The binder, an antibody Fv, covers a largely helical surface on a rhodanese-like domain-containing protein from Haloferula. This surface combines an acidic stretch, a helix bearing arginines and a tryptophan, a loop presenting leucine and serine, and the tyrosine that ends the sequence.

Target sequence: MPADKLPDPASGFELSVKDVEALAPAIASGELCLVDCREQDEWDFNRITGATLVPLSSFAEAAEQVVNANKPTIVYCHHGIRSMRAASWLRSRGLEQSWSMRGGIDAWSDQIDSAVPKY

Starting design: VH: EVQLVQSGAEVKKPGASVKVSCKASGYVFILFSMYWVRQAPGQGLEWIGEINPLNGETNFNEKFKSRATLTVDTSTSTAYLELSSLRSEDTAVYYCAREVPAQYWGQGTLVTVSS VL: DIQMTQSPSSLSASVGDRVTITCKASQNINRFLAWFQQKPGKAPKGLIRSATYLESGVPSRFSGSGSGTDFTLTISSLQPEDFATYYCQQSHRTPITFGQGTKVEIK

This is the structural model for those sequences.
């Protein structure tokens, strides 16, 4: 699914794991940023292919590159709670095309890629 | 540096209410939940509840749900705990705490409930 | 609610001793277990998160192990500044719950 098929940001802050799976070509091409906002120890345990780690603990500083790139951005965490906050913050910084992946990497492991371990 | 600075000690009579403040600095306030925990003299730690500063949503320990109110003021980066219908067993040090990655705690606020 | 049970409730040890404190959860909490140190009159201080991850600035003599229901905090060589009460905390499910504490006294 090309990145230009994303929903209107005004319709909500979340995408399903199926929506994100369909955007894999756009993530791979760099048209769309996939951001993992978990911490380093969580990243060391598992991750979604194509993601960039931008830890919530340093998010305001480390995410400036994400804001400046001005690409559609999907943020995920473990269960989708932290990433909702991160996506909201990105929009407040002017990155209107920011979404949180509903259910996080836990839902991704369950519904998309069972090779990603749960924790 | 992350700091959580709480309001000063309080002395209350049974039946009154108390409101404890927790001013956060050194991080982006809306990115992290704020927890409230208390510790009665000589006792362990007891979780009261949490608030999501992005949307104001709360979760409570059922023990406190009917008497506790958690709020935030995002313009001042301050969280508040209000506990009503105070009893002598509510005498405790009350802490605010932020989780992730390193859990940060306020210095504590002693609330004494006595007649 | 998930009950956290620590043992022992207290212990006495000498400087240089290896100290082991256990924490048992009433149900599976995966790796959502933290250890805290509290000295009299002070707020708790985080030592370990995610069962085994040592917090920044915490001496390497502290270590954590376990997953599921059985967890251990180890102090490999007890120092005078380690006199304190230690708590485990689960964050797998609300309400967040703590162990009852283990008081470590220096002989």
């Amino acid at each position: 699914m090309p990145a230009d098929k994303l929903p209107d940001p005004a319709s909500g802050f979340e995408l399903s794991v199926k929506d994100v799976e369909a955007l894999a070509p756009a993530i791979a091409s760099g048209e769309l940023c996939l951001v993992d906002c978990r911490e380093q120890d969580e990243w060391d345990f598992n991750r979604i292919t194509g993601a960039t780690l931008v830890p919530l603990s340093s998010f305001a500083e480390a995410a400036e590159q994400v804001v400046n790139a001005n690409k559609p951005t999907i943020v995920y965490c473990h269960h989708g709670i932290r990433s909702m906050r991160a996506a909201s913050w990105l929009r407040s910084r002017g990155l209107e095309q920011s979404w949180s992946m509903r259910g996080g990497i836990d839902a991704w492991s369950d519904q998309i890629d069972s090779a990603v371990p749960k924790y | 540096e992350v700091q959580l600075v709480q309001s000063g000690a309080e002395v209350k009579k049974p039946g009154a209410s108390v409101k404890v403040s927790c001013k956060a600095s050194g991080y982006v306030f809306i990115l992290f939940s704020m927890y409230w925990v208390r510790q009665a003299p000589g006792q362990g730690l007891e979780w009261i509840g949490e608030i999501n500063p992005l949307n104001g949503e709360t979760n409570f320990n059922e023990k406190f749900k009917s008497r506790a109110t958690l709020t935030v003021d995002t313009s001042t980066s301050t969280a508040y705990l209000e506990l009503s219908s105070l009893r002598s067993e509510d005498t405790a040090v009350y802490y605010c705490a932020r989780e992730v990655p390193a859990q940060y705690w306020g210095q504590g606020t002693l609330v004494t409930v006595s007649s | 609610d998930i009950q956290m049970t620590q043992s022992p409730s207290s212990l006495s040890a000498s400087v240089g001793d290896r100290v082991t404190i256990t924490c048992k959860a009433s149900q599976n909490i995966n790796r959502f277990l933290a250890w805290f140190q509290q000295k009299p009159g002070k707020a708790p201080k985080g030592l370990i998160r995610s069962a085994t991850y040592l917090e920044s600035g915490v001496p390497s003599r502290f270590s954590g192990s376990g997953s599921g229901t059985d967890f251990t905090l180890t102090i490999s060589s007890l120092q005078p500044e380690d006199f304190a009460t230690y708590y485990c905390q689960q964050s797998h499910r609300t309400p967040i719950t703590f162990g009852q504490g283990t008081k470590v006294e220096i002989k």

All structures and outcomes here are computed rather than measured, with each effect reflecting how a predictive model rates the interface. HC and LC denote the binder's heavy and light chains, numbered sequentially rather than by an antibody scheme.

At the outset, HC S33, HC N52 and the backbone of HC L31 hydrogen-bond to target R85, while nonpolar HC side chains cover target L56, S57 and W89. LC R49, S50 and Y53 gather around target D41, and LC N30 and F32 rest against target Y119. Each step is made on, and compared with, the best design so far, called the working design.

Step 1, HC S33->R, ranks far lower than the starting design. The serine in CDR-H1 hydrogen-bonds to target R85, whereas the arginine variant cannot be placed on the target with confidence. A long cationic side chain probably crowds this site and repels the target's arginine.

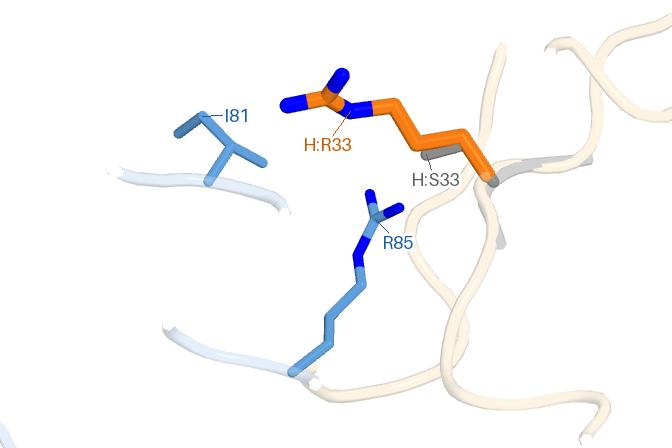
HC S33->R near target I81 and R85, with the variant laid onto the earlier pose, the old side chain gray, the new one orange and target residues blue. In every panel, a dashed line is a polar contact in that particular model; some don't hold up in repeat predictions, and the text doesn't count them.

Step 2, LC Y53->K, makes binding much less likely, by the model. The CDR-L2 tyrosine lies against target D41, and with lysine no reliable complex emerges. Although a positive charge might seem suited to an aspartate, it apparently cannot replace the broad packing surface of the ring.

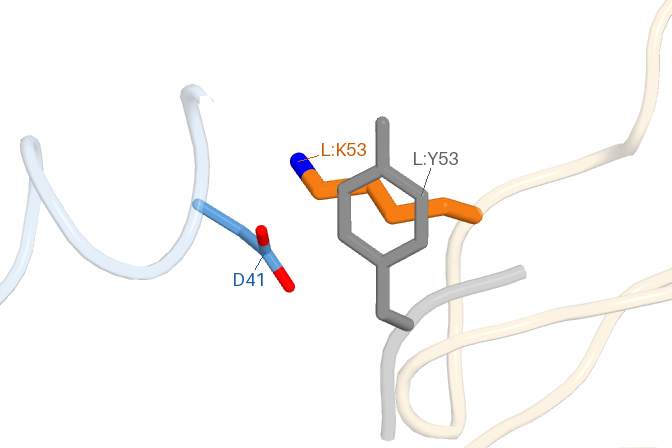
LC Y53->K beside target D41.

Step 3, HC A102->L, ranks higher and is carried forward. Neither residue at this CDR-H3 position touches the target consistently. Elsewhere, LC R49 now packs against target D41, its salt-bridge partner. Leucine may help settle the loop or the junction between the binder's chains, but the contacts offer no direct explanation.

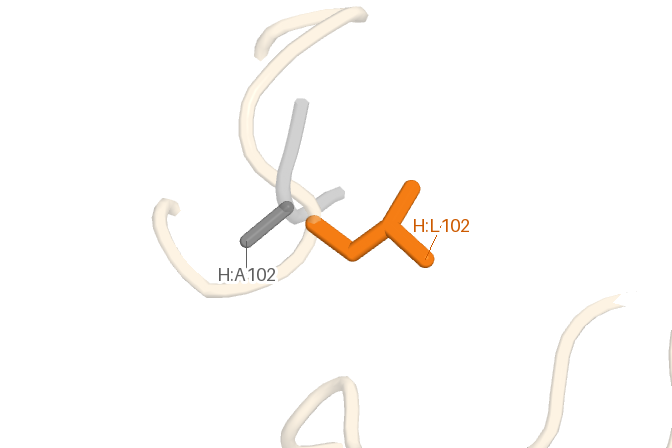
HC A102->L, with no target residue near enough to be drawn.

With HC V28->I in step 4, the design ranks far lower. Valine and isoleucine both reach from CDR-H1 to target A60 and W89. Since the partners are the same, the contacts leave unexplained why one extra carbon costs so much.

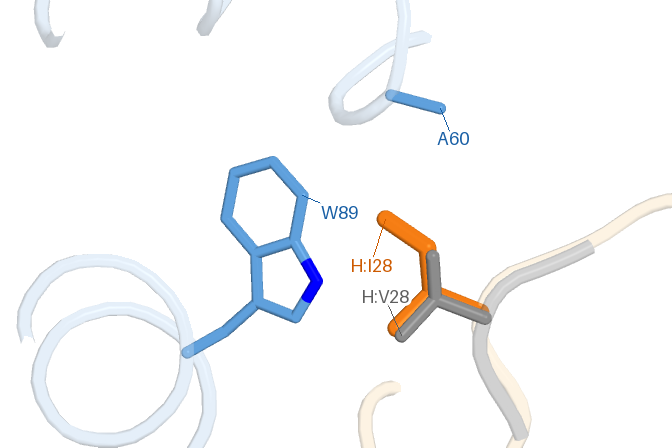
HC V28->I beside target A60 and W89.

Step 5 introduces LC S50->I, which the model finds much less likely to bind. The CDR-L2 serine sits against target D41 and hydrogen-bonds to it, while the variant has no dependable pose. Isoleucine removes the hydroxyl and would put branched hydrocarbon beside a carboxylate, a plausible mismatch in both size and polarity.

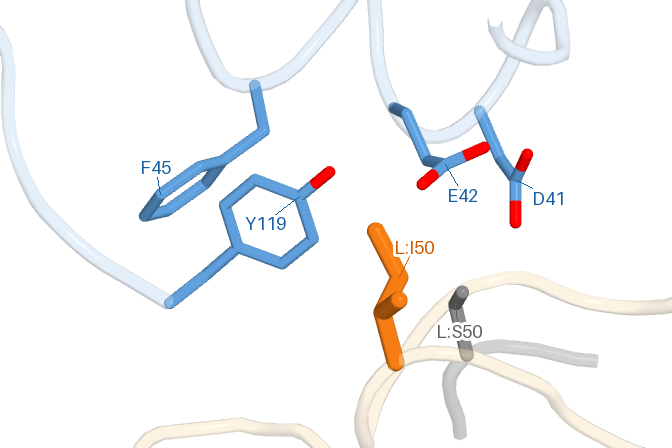
LC S50->I among target D41, E42, F45 and Y119.

Step 6, HC I30->V, ranks far below the working design. This CDR-H1 isoleucine only grazes target R85 and W89, and valine grazes R85 alone. So faint a difference hardly accounts for the result, although the longer side chain might support the shape of the loop.

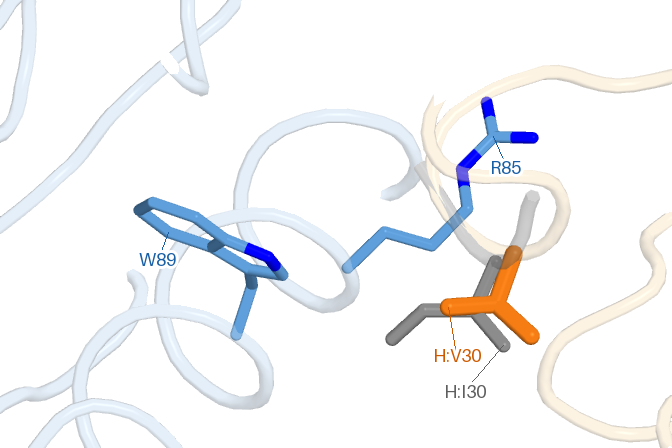
HC I30->V near target R85 and W89.

In step 7, HC V28->S + HC E99->Q is much less likely to bind, by the model. HC V28 contacts target A60 and W89, and HC E99 in CDR-H3 forms a salt bridge with target R85. The variant's placement is uncertain. Serine offers less nonpolar surface to the tryptophan and glutamine lacks the charge that complements the arginine, so either mutation or both could be responsible.

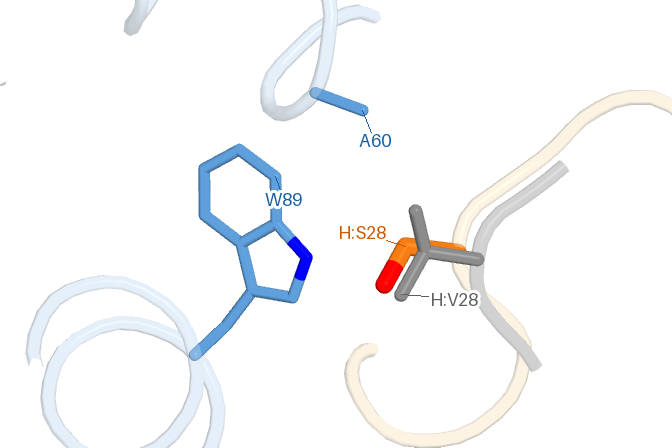
HC V28->S near target A60 and W89, with the variant laid onto the earlier pose.

Step 8, LC Y53->R, ranks far lower. In the working design the tyrosine rests on target Q40 and D41; with arginine, the model settles on no convincing arrangement. Together with the lysine result, this suggests that the fit of the ring matters more here than a charge opposite to that of the acidic stretch.

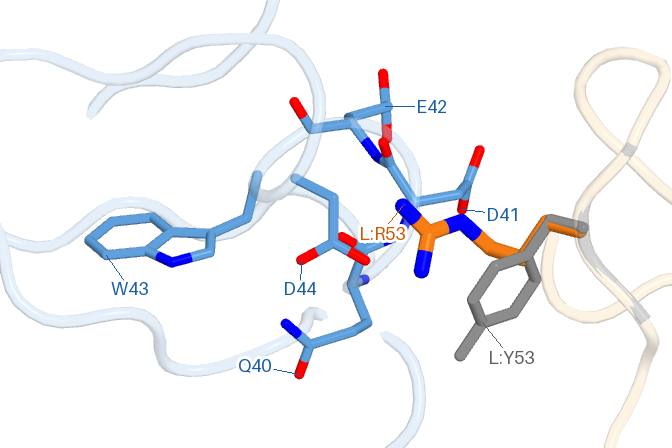
LC Y53->R near target Q40, D41 and D44, with the variant laid onto the earlier pose.

Step 9, LC N30->I, is more likely to bind, by the model, and joins the working design. Both side chains at this CDR-L1 position contact target Y119, but isoleucine presumably gives the aromatic ring a better nonpolar partner. Other contacts shift too. HC N52 now packs against target R85, HC V100 reaches target S57 and LC Y53 hydrogen-bonds to target D44, while HC L31 leaves target L56. Some of the benefit may therefore come from a reseating of the whole Fv.

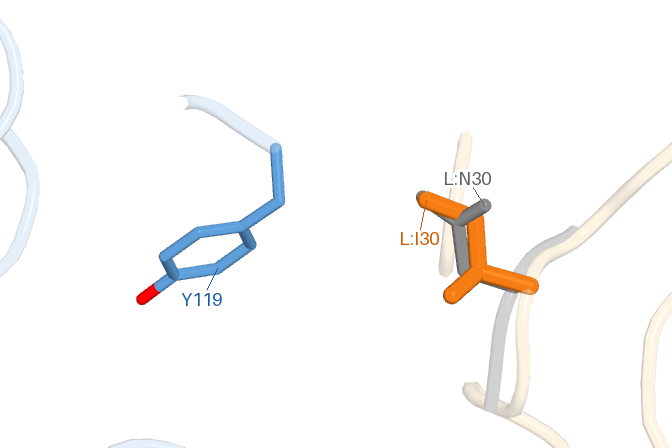
LC N30->I beside target Y119, with the old binder laid onto the new pose.

Step 10 combines HC N52->V + LC R31->N and ranks far lower. HC N52 in CDR-H2 lies against target R85 and hydrogen-bonds to it, whereas LC R31 merely brushes target D41, D44 and F45. The variant yields no trustworthy pose. Valine's side chain cannot hydrogen-bond, which makes the HC mutation the more obvious suspect, but the two effects are not separated.

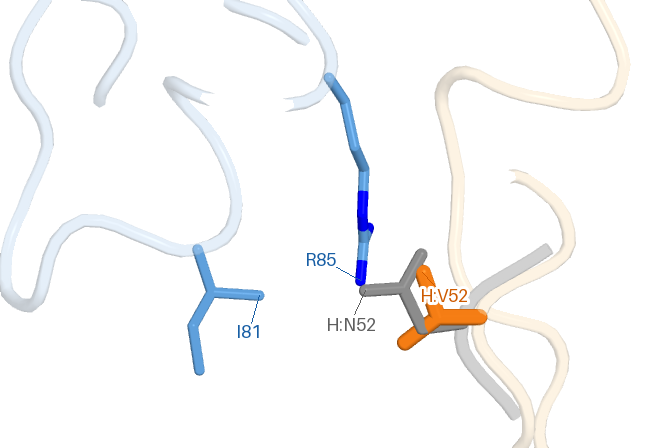
HC N52->V beside target I81 and R85.

With HC S33->A in step 11, the design ranks higher, and the alanine is kept. The serine's hydrogen bond to target R85 gives way to a glancing contact. That bond appears dispensable, perhaps because R85 has other polar partners and burying a hydroxyl carries its own cost. Set beside the arginine of step 1, the result suggests that small size is what this position needs.

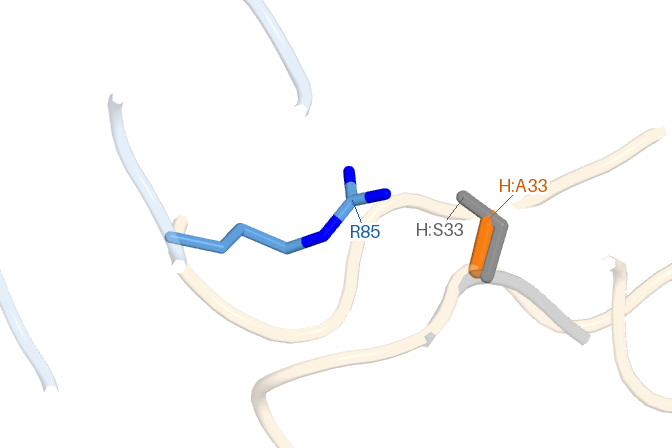
HC S33->A beside target R85.

Step 12, HC E99->W + LC Y53->K, leaves the design much less likely to bind, by the model. HC E99 pairs with target R85, and LC Y53 lies against target D41 and D44, hydrogen-bonding to the latter. The variant cannot be positioned reliably. Tryptophan puts neutral bulk where the salt bridge was, but the lysine was already strongly unfavorable alone, so the tryptophan's share is unknown.

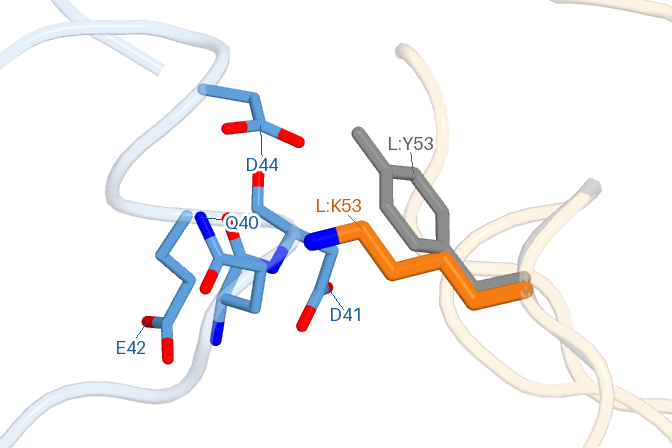
LC Y53->K near target Q40, D41, E42 and D44, with the variant laid onto the earlier pose.

In step 13, HC V100->Y + LC Y53->H ranks far lower. The CDR-H3 valine contacts target E39 and S57, and tyrosine keeps both while extending to target L56 and R82. The LC histidine, however, makes no consistent contact, giving up target D41 and D44. HC L31 also regains target L56, and LC R49 loses target E39. The wider HC contact may fail to offset the losses along the acidic stretch, or the larger residue may itself disturb the fit.

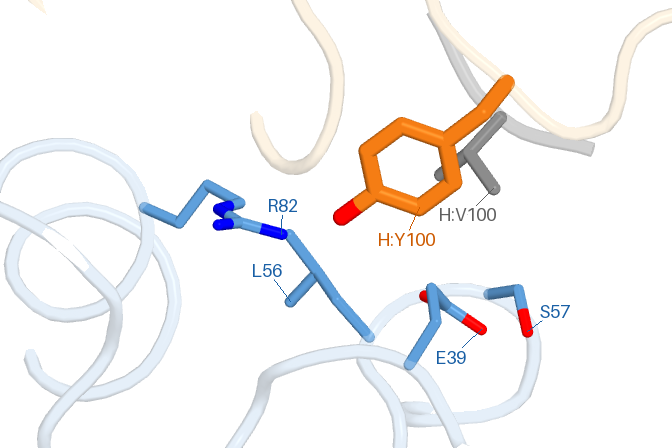
HC V100->Y among target E39, L56, S57 and R82.

Step 14, LC R31->I + LC F32->V, makes binding more likely, by the model, and both mutations are carried forward. LC R31 had come to touch target F45 and hydrogen-bond to the backbone of target D41; isoleucine keeps only the F45 contact. Valine takes over the phenylalanine's contact with target Y119, and LC I30 now reaches F45 as well. Meanwhile HC V100 loses target S57, LC R49 loses target E39, and LC Y53 loses its hydrogen bond to target D44. A compact aliphatic patch in CDR-L1 seems to suit the two target rings well enough to outweigh these losses, though neither mutation can be credited alone.

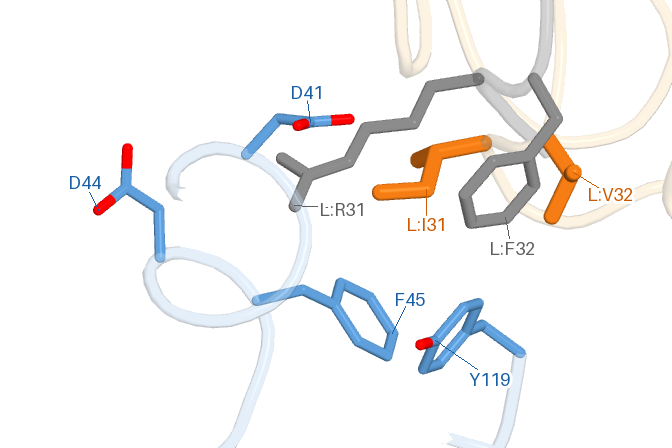
LC R31->I + LC F32->V near target D41, D44, F45 and Y119.

Step 15, HC F32->L + HC P53->L, ranks lower. At HC position 32, leucine preserves the phenylalanine's contacts with target L56 and S57. In CDR-H2, the proline rests on target R85, but its replacement has no lasting contact, and neighboring HC N52 loses both its packing and its hydrogen bond with R85. Proline's rigid backbone may hold the asparagine in position, although a cost from removing the aromatic ring cannot be excluded.

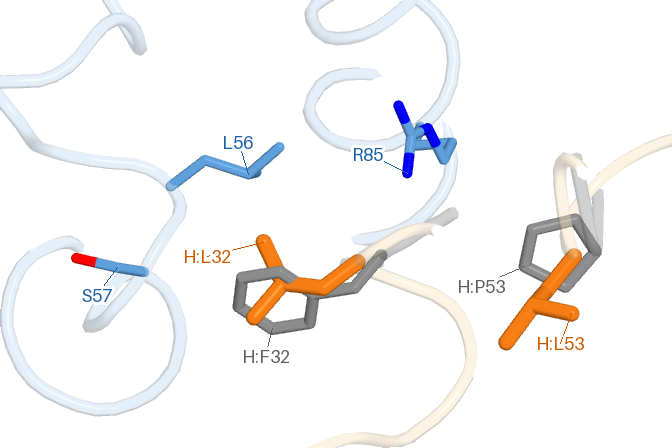
HC F32->L + HC P53->L near target L56, S57 and R85.

In step 16, the model finds HC F32->V + HC E99->Y much less likely to bind. Where phenylalanine sat against target L56 and S57, valine only skims them and R85. The tyrosine exchanges the salt bridge with target R85 for a faint contact with target R82. HC L31 gains target F59 and HC R98 hydrogen-bonds to the backbone of target S57, but these additions apparently cannot replace the lost packing and charge pairing.

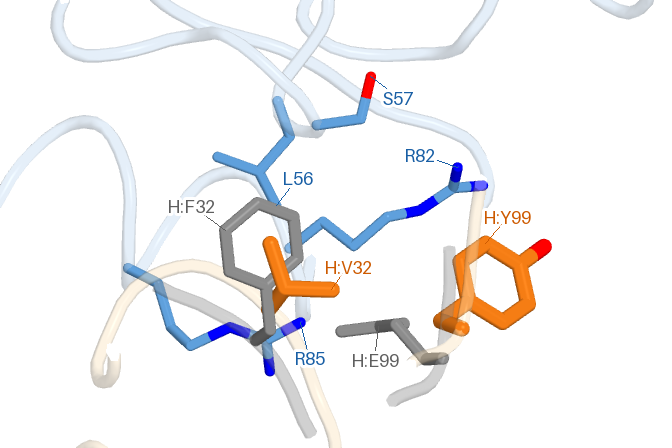
HC F32->V + HC E99->Y among target L56, S57, R82 and R85.

Step 17, HC F32->G + LC V32->I, ranks far below the working design. Glycine gives up the contacts with target L56 and S57 and only just reaches target R85, while the LC isoleucine meets target Y119 as valine did. Again HC L31 gains target F59 and HC R98 bonds to the backbone of target S57. Removing the ring, and perhaps loosening CDR-H1, is the likelier cause, but neither mutation is tested alone.

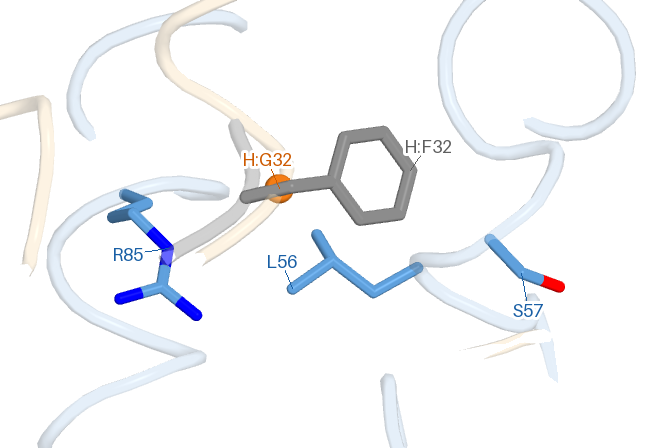
HC F32->G near target L56, S57 and R85.

The best design overall is the one from step 14, which carries HC S33->A + HC A102->L + LC N30->I + LC R31->I + LC F32->V. It ranks far higher than the starting design, and its interface is predicted with confidence.

Final design: VH: EVQLVQSGAEVKKPGASVKVSCKASGYVFILFAMYWVRQAPGQGLEWIGEINPLNGETNFNEKFKSRATLTVDTSTSTAYLELSSLRSEDTAVYYCAREVPLQYWGQGTLVTVSS VL: DIQMTQSPSSLSASVGDRVTITCKASQNIIIVLAWFQQKPGKAPKGLIRSATYLESGVPSRFSGSGSGTDFTLTISSLQPEDFATYYCQQSHRTPITFGQGTKVEIK

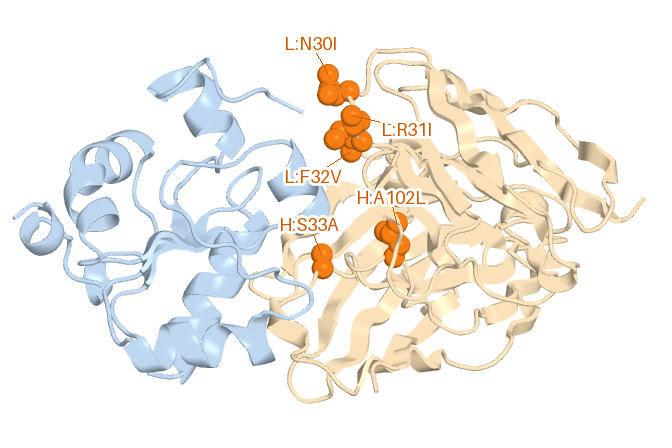
The whole final complex, with the target pale blue, the binder pale orange and the side chains that differ from the start as orange spheres.

The predictions favor a binder that gives the target's two charged anchors suitable polar partners and covers the nearby rings with nonpolar side chains. Target R85 is met by a carboxylate at HC 99, an amide at HC 52 and the backbone of HC L31, with HC P53 and L54 packed alongside and a small residue, alanine in preference to serine, at HC 33. Target D41 is met by the positive charge of framework residue LC R49, the small hydroxyl side chain of LC S50 and the ring of LC Y53. Target F45 and Y119 are best served by branched aliphatic residues at LC 30 to 32, with LC H92 hydrogen-bonding to the Y119 backbone. HC V28 and L31 cover target W89, HC V100 lies against target E39, and a large nonpolar residue at HC 32 covers target L56 and S57. Leucine is preferred to alanine at HC 102, despite having no consistent target contact.

The predictions disfavor arginine at HC 33, lysine or arginine at LC 53, nonpolar bulk at LC 50, and even exchanges between valine and isoleucine at HC 28 and 30. They also favor leaving HC F32, N52, P53, E99 and V100 in place, although that evidence comes only from paired mutations.